Scientist: The target is an NAD-dependent epimerase from the Terrabacteria group: MKIAIFGANGPTGRILTAQALDAGHVVTAVTRRPQDFPLRAPALSVVGADVYNSAEVDAIVAGQDAVLSTLGVPYSRRPINVYSAGTGNIMRAMDRHGVRRLVCVSSSAADTTAGPHGGFFFDKVLQPLVTSLLGRTLYADMRRMEAAVAASDLEWTIMRPSGLFETESVTDYKVAVDYLNGTFTSRADLADSMLRQLTSDEFVRKALAVATFAHKPSLIQLLAREASSKKAAPDRVPEAKSS

The starting binder is a nanobody: EVQLVESGGGVVQPGGSLRLSCAASGFTFLIYFDHWVRQAPGKGPEWVSSINSIGGKKLYADSVKGRFTISRDNSKNTLYLQMNSLRPEDTALYYCARTVVDLKGDNVTLSFSFYSSQGTLVTVSS

The two are predicted to dock like this:
């Protein structure tokens, strides 16, 4: 497929770009600094654009089969509105050019309607600490983005990872609609889960929780897993990857 | 290379006090949270206390509220745990840890990287 990746030079976006090329897609990687992008490939076009610039976004979306978005927060102390404003420009360009498939990234912390997402440590320790420094503006902007996407008539899927970390490769991760009791999501697993949405309509107009269970524990990850597993039933066979 | 190095463990009598220190180096992130975690012999790890990077928000496990105080000195990039009124059940290997929020680049997702120290032993016994 011909796909546009917004936020391509972020940590998840670089992994997603590499995985998409390996899967045989033709990729337009969108970044504010195209000369700093580390990958080069015959099927890869690296394009400089500012997601706040509606004309630049329009030109990029024209002729694409799908749009994947891993937009990042700008390195600034200014109010955060990139999720809602940037995604808004993308969606308007998609409508204008008849591009229907959108896969974008939010956070499990933006969902106020589901149960616990990371056990005691994530919910009772990390969330209050994040709020104490970043304020409510970050999560409010993510919720505005989710509301705007959900109100659209696009074929959208919203990925809701938990705490992000690195793995060397894709693992046997899990996805579920709205809620999954998991603490962490590897960036490789998040990227793979986004790409799998391009070949399936199962989760069109759904928000997906994504969680990694196969990883080497740190003390914090072990503590978070220990709190979650105290109430778990005996060993259950994990579900296959999203489908 | 990022590092967390703790010190200040030792043997102390019940009711005594001890101050743990954790020096951080090699970190360049502006948004981070520091934690104390302990592991008693034969038990799983237990979260003890956390603080944000500017010192304005502090959290404590119920088991240590009123006895332990978390603090930090940002000029020395050092985290502290003041432990007062120590009890035998406070005996554990104590680790400091840092959660880093990465907001750099084009990635929208709020991400956490986790780092921990080797641990310092605190023994509370008669």

How does it sit?

Colleague: Structures and outcomes here both come from computation, not from measurement. Numbering is sequential along each chain, with no antibody scheme. Binder F33, W47 and L59 lie against a largely hydrophobic helical stretch, target F120 to L133. The binder's long CDR3 loop reaches target R32, T70, V73, L164 and R187. Each trial modifies the current lead, and only improvements are carried forward.

Scientist: What happens to binding with I31R, S50W and F112Q?

Colleague: It probably deteriorates, and no reliable pose emerges. Binder I31 and S50 only graze the target, whereas F112 rests against target L126, V130 and G163. Polar glutamine may suit that greasy patch poorly, though any of the substitutions could be responsible.

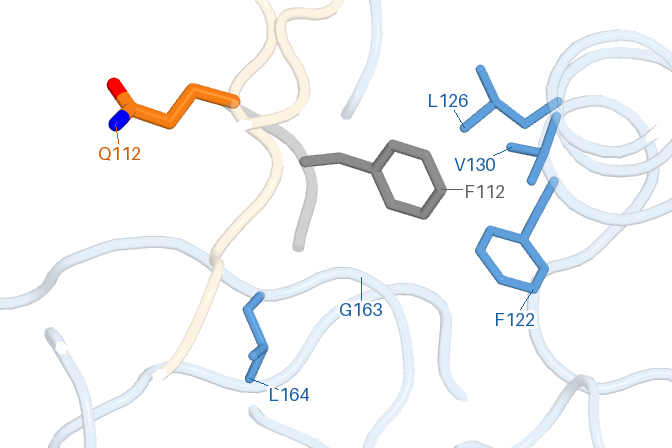
F112Q overlaid on the earlier pose, with the old side chain gray, the new one orange, and target residues including L126, V130 and G163 blue. These views use one predicted model apiece and draw its polar contacts as dashes; some don't hold up in repeat predictions, and the text doesn't count them.

Scientist: Would I31L, Y32L and S50E strengthen binding?

Colleague: No, it is predicted to weaken, and the binder's placement becomes uncertain. The original residues only brush the target, so their contacts explain little. Glutamate may bring an unpaired charge near target V125 and L129.

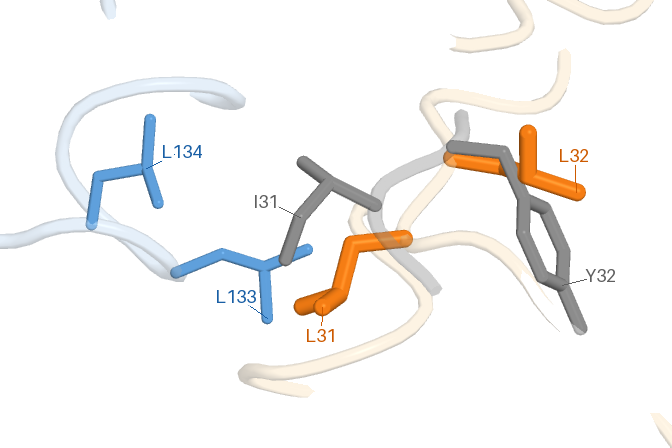
I31L and Y32L overlaid on the earlier pose, beside target L133 and L134.

Scientist: True or false: K104V, G105L and V108L change binding very little.

Colleague: True, as modelled, so the current lead stays. Binder V104 and L105 pick up target P11 and P74. L108 trades target T70 for V73, Y83 and L138, keeping its backbone hydrogen bond to Y83. Binder D106, however, loses its hydrogen bond to target T31. Extra hydrophobic contact need not bring a net gain.

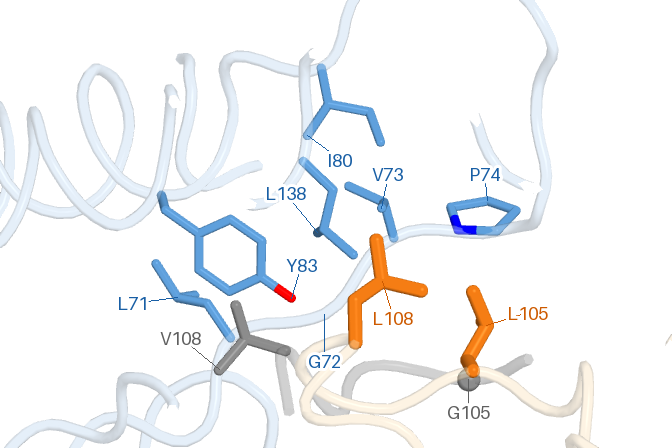
V108L and G105L with target V73, P74, Y83 and L138.

Scientist: Would N107D, V108P and T109G be preferred over the current lead?

Colleague: Yes, predicted binding is far better, and this becomes the current lead. Binder N107 has a backbone hydrogen bond to target V73; in the shifted pose, D107 instead hydrogen-bonds to target T12 and forms a salt bridge with R187. Binder P108 keeps target T70 and adds T12 and V105. G109 gives up contact with target L164, whose backbone now pairs with binder L110. Charge pairing and a reshaped loop plausibly work together, but their shares cannot be separated.

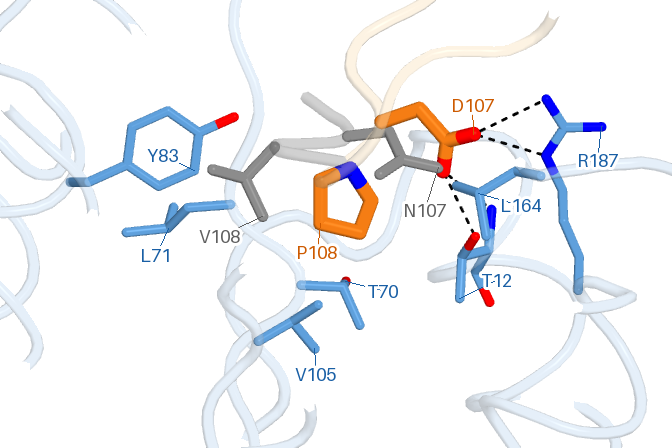
V108P and N107D with target T12, T70, V105 and R187.

Scientist: How does binding respond to F33W, D107S and L110M?

Colleague: It probably deteriorates sharply, leaving no dependable pose. Serine cannot reproduce binder D107's salt bridge to target R187. The other substitutions may also disturb F33's fit against target L129, V130 and L133, and L110's against target L134 and L138.

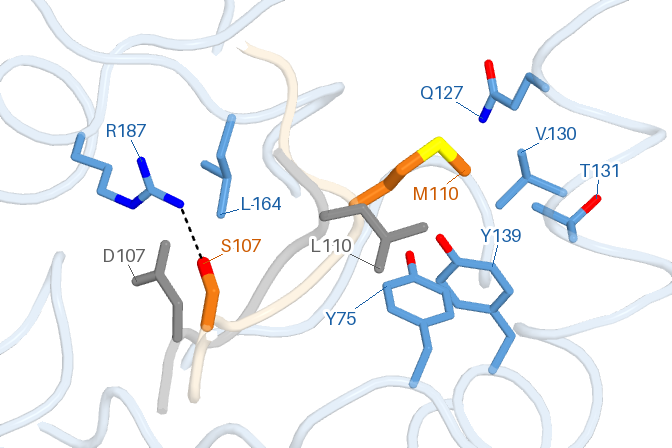
D107S and L110M with target V130, Y139, L164 and R187.

Scientist: If the binder carried F33V, I54V and L59F, would it bind more strongly?

Colleague: No, predicted binding stays about the same, so these are not kept. As the pose shifts, binder position 33 moves to target V125, position 54 goes from target L133 to L129, and position 59 exchanges target L129 for F120. This hydrophobic surface seems to accept more than one arrangement.

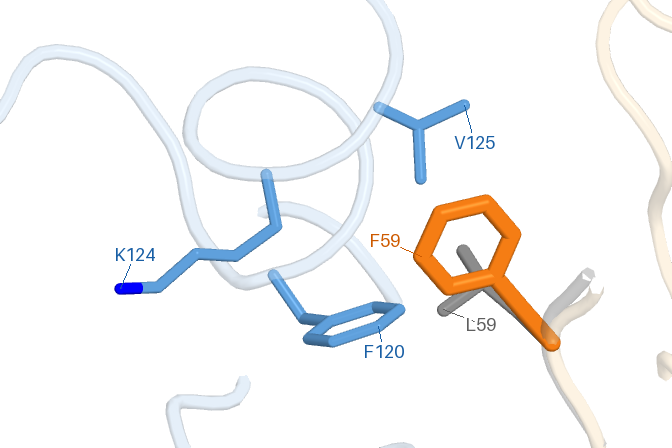
L59F with target F120, K124 and V125, the old binder overlaid on the new pose.

Scientist: True or false: Y32V, N52L and D107R make little difference.

Colleague: False; predicted binding falls steeply, and the binder cannot be placed with confidence. Arginine puts a positive charge where D107 pairs with target R187, which suggests repulsion. Leucine also lacks the amide with which binder N52 can hydrogen-bond to target S132.

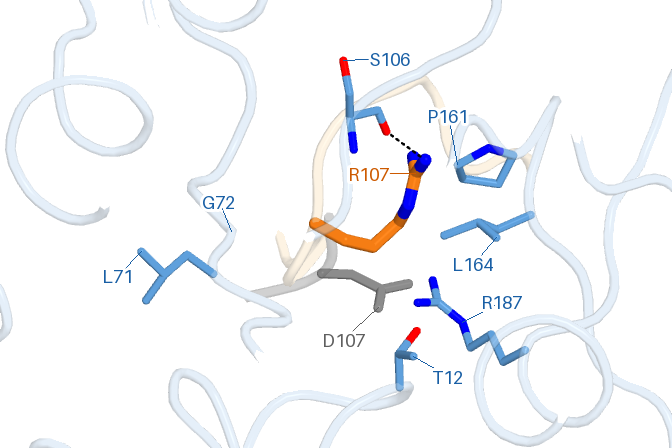
D107R with target T12, L164 and R187.

Scientist: Would a variant with F33I, K57V and D106G be preferred?

Colleague: Yes, it is predicted to bind better and becomes the current lead. Binder I33 and V57 both retain target L129, while shedding V130 and L133, and S132, respectively. Binder D106 by now only skims target G10, P11 and G72, and G106 lightly touches T70 and V73 too. The contacts don't explain the gain, though glycine may ease the loop into a tight space.

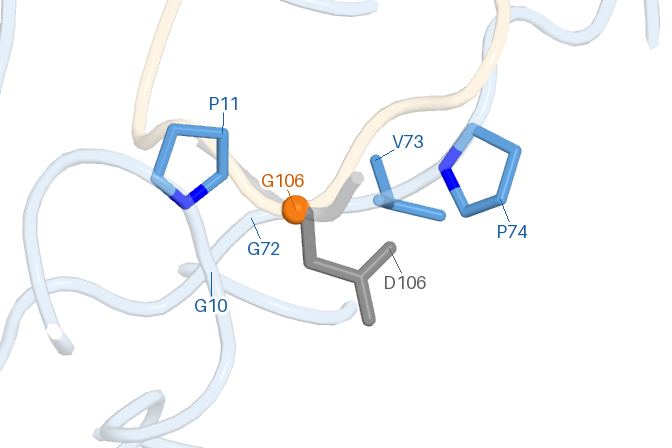
D106G with target G10, P11, G72 and V73.

Scientist: What happens with I33L, S50R and L110E?

Colleague: Binding probably deteriorates badly. The pose shifts, binder position 33 leaves target L129 for F121 and V125, and R50 reaches target E226 and A227. Binder E110 keeps the backbone pairing with target L164 and gains a hydrogen bond to Y75, but loses L134. The new polar contacts may not repay the disrupted hydrophobic packing.

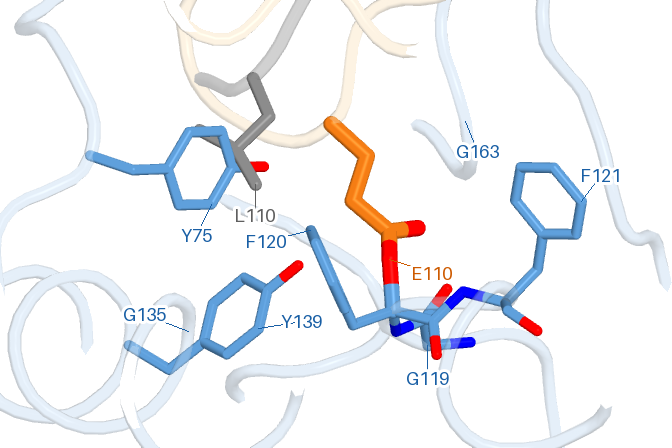
L110E with target Y75, Y139 and G163.

Scientist: Would L103F, L110Y and F114L tighten binding?

Colleague: No, it is expected to weaken greatly. Binder F103 adds a backbone hydrogen bond to target Y75, Y110 trades target L134 for neighbors including V130 and Y139, and L114 loses target F184. The binder shifts, and its W47 comes off target F120 and F121. Local gains may come at the cost of the wider fit.

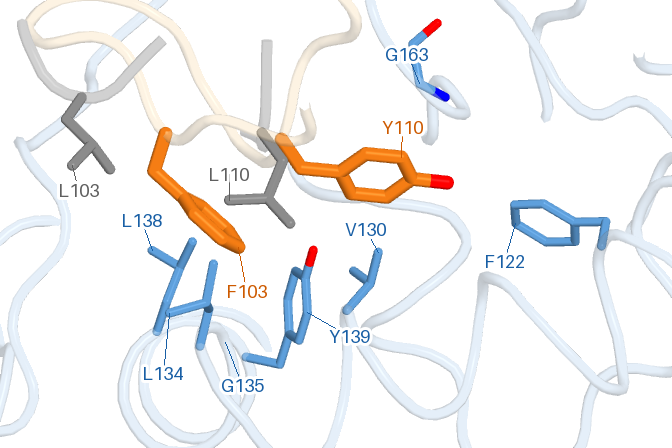
L110Y and L103F with target V130, L134, Y139 and G163.

Scientist: True or false: N52P, T99V and P108M leave binding nearly unchanged.

Colleague: False; modelled binding is far worse. Binder M108 reaches target T12 and L190 but loses L164. Position 52 moves from target L133 to F121, and position 99 from target L126 to L223, so the binder sits differently. Removing one proline and adding another may distort both loops.

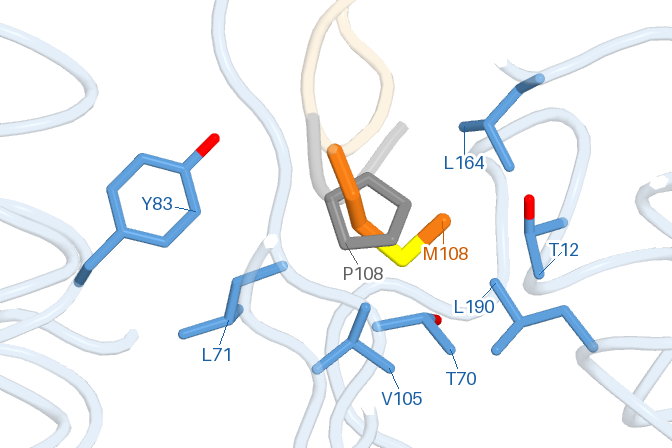
P108M with target T12, T70, V105 and L190.

Scientist: Would D107E, S111H and F112Y be favored over the current lead?

Colleague: No, the current lead is predicted to bind better. Binder E107 preserves the links to target T12 and R187, and H111 still hydrogen-bonds to R187. Y112 loses target V130 and the backbone pairing with L164. That loss, or glutamate's extra length, may worsen the loop's fit.

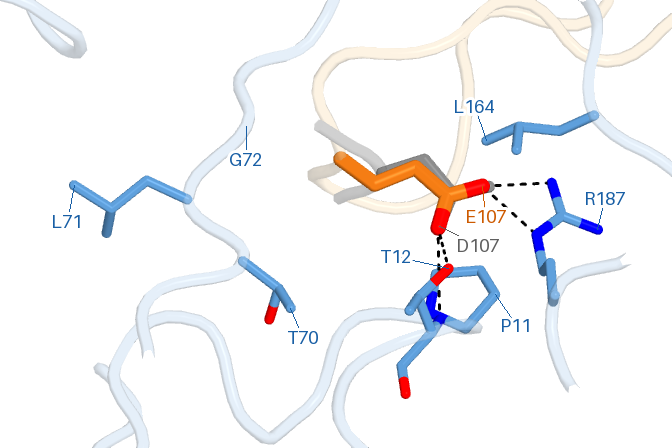
D107E with target P11, T12, L164 and R187.

Scientist: What do S50F, L110W and F112G do to binding?

Colleague: It probably deteriorates severely, with no trustworthy pose. Glycine removes the ring lying against target V130, G163 and F184. Tryptophan may be too bulky for leucine's place beside target L134, and phenylalanine may crowd target V125 and L129.

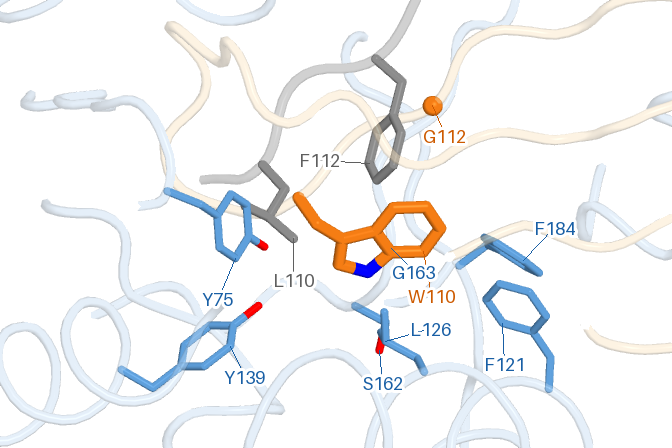
L110W and F112G with target L126, Y139, G163 and F184.

Scientist: Would binding get stronger with D102Y, G106D and P108V?

Colleague: No, it is predicted to become much weaker. Binder position 102 has no lasting contact either way. D106 forms a salt bridge with target R32, and V108 hydrogen-bonds through the backbone to target Y83, but both 107 and 108 lose target L164. These contacts hardly explain so large a drop; undoing the glycine and proline may cost the loop its preferred shape.

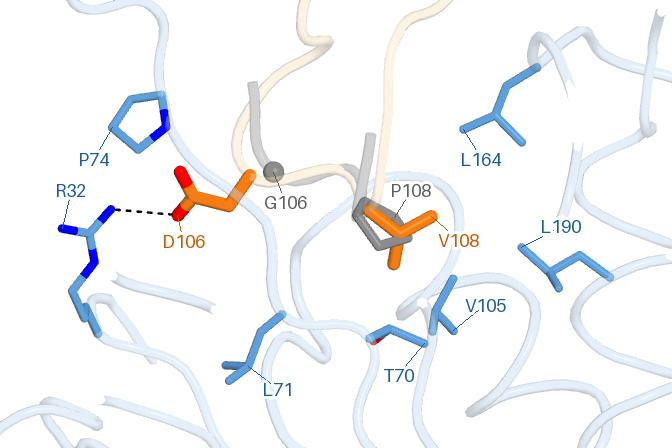
P108V and G106D with target R32, T70, V105 and L164.

Scientist: True or false: G106A, G109M and L110K hardly affect binding.

Colleague: False; computed binding is far poorer. Where the glycines make only glancing contact, A106 meets target T70 and M109 meets target V130, L134 and Y139. K110 leaves target L134 for S108 and S162. The pose shifts, binder D107 loses its hydrogen bond to the target T12 backbone, and P108 loses target T70. The added side chains may push the loop out of place.

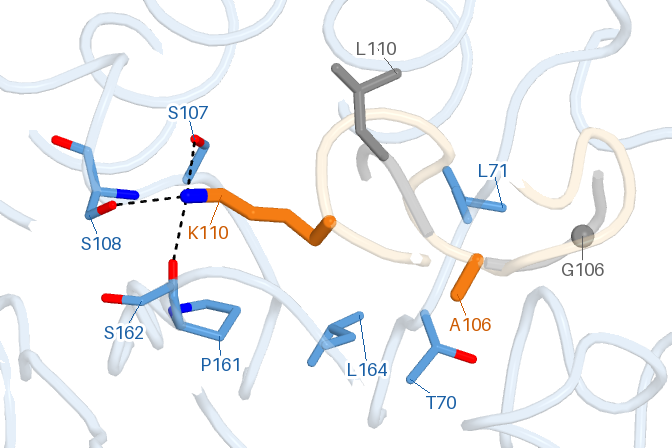
L110K and G106A with target T70, S108, S162 and L164.

Scientist: Would G105E, L110P and F112L be preferred for engaging the target?

Colleague: Yes, predicted binding improves, and this becomes the current lead. Binder G105 only brushes the target, whereas E105 forms salt bridges with target R32 and R33. P110 keeps target L134 and the backbone pairing with L164, and adds L138. L112 retains only target F184, while binder G106 gains a backbone hydrogen bond to target G72. Complementary charge and a stiffer loop may outweigh the lost aromatic contacts.

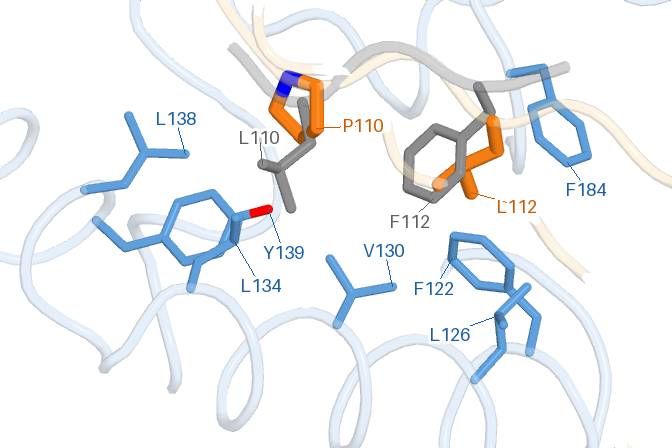
F112L and L110P with target V130, L134, L138 and F184.

Scientist: Which design is best overall?

Colleague: That one, with this sequence: EVQLVESGGGVVQPGGSLRLSCAASGFTFLIYIDHWVRQAPGKGPEWVSSINSIGGVKLYADSVKGRFTISRDNSKNTLYLQMNSLRPEDTALYYCARTVVDLKEGDPGPSLSFYSSQGTLVTVSS

It carries F33I, K57V, G105E, D106G, N107D, V108P, T109G, L110P and F112L. Its interface is confidently modelled, and its predicted binding is far better than the starting design's.

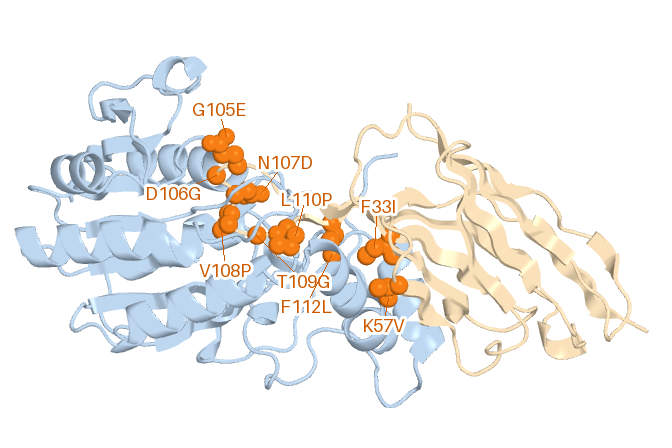
The final complex, with the target pale blue, the binder pale orange and the side chains that differ from the start as orange spheres.

Scientist: What does this target want from a binder?

Colleague: Because the substitutions come in groups, each preference is an inference. The predictions favor acidic CDR3 residues facing the target's arginines: aspartate at 107 for target R187 and T12, and glutamate at 105 for target R32 and R33. They favor glycine at binder 106 and 109, proline at 108 against target T70 and V105, and proline or leucine at 110, its backbone paired with target L164.

Hydrophobic side chains carry most of the rest. Leucine or phenylalanine at binder 112 and phenylalanine at 114 cover target F184, while binder I33, W47, V57 and L59 line the target's helical stretch.

The predictions disfavor designs that remove or reverse the charge at binder 107, put charged or aromatic residues or methionine at 110, place a polar residue or glycine at 112, or enlarge S50.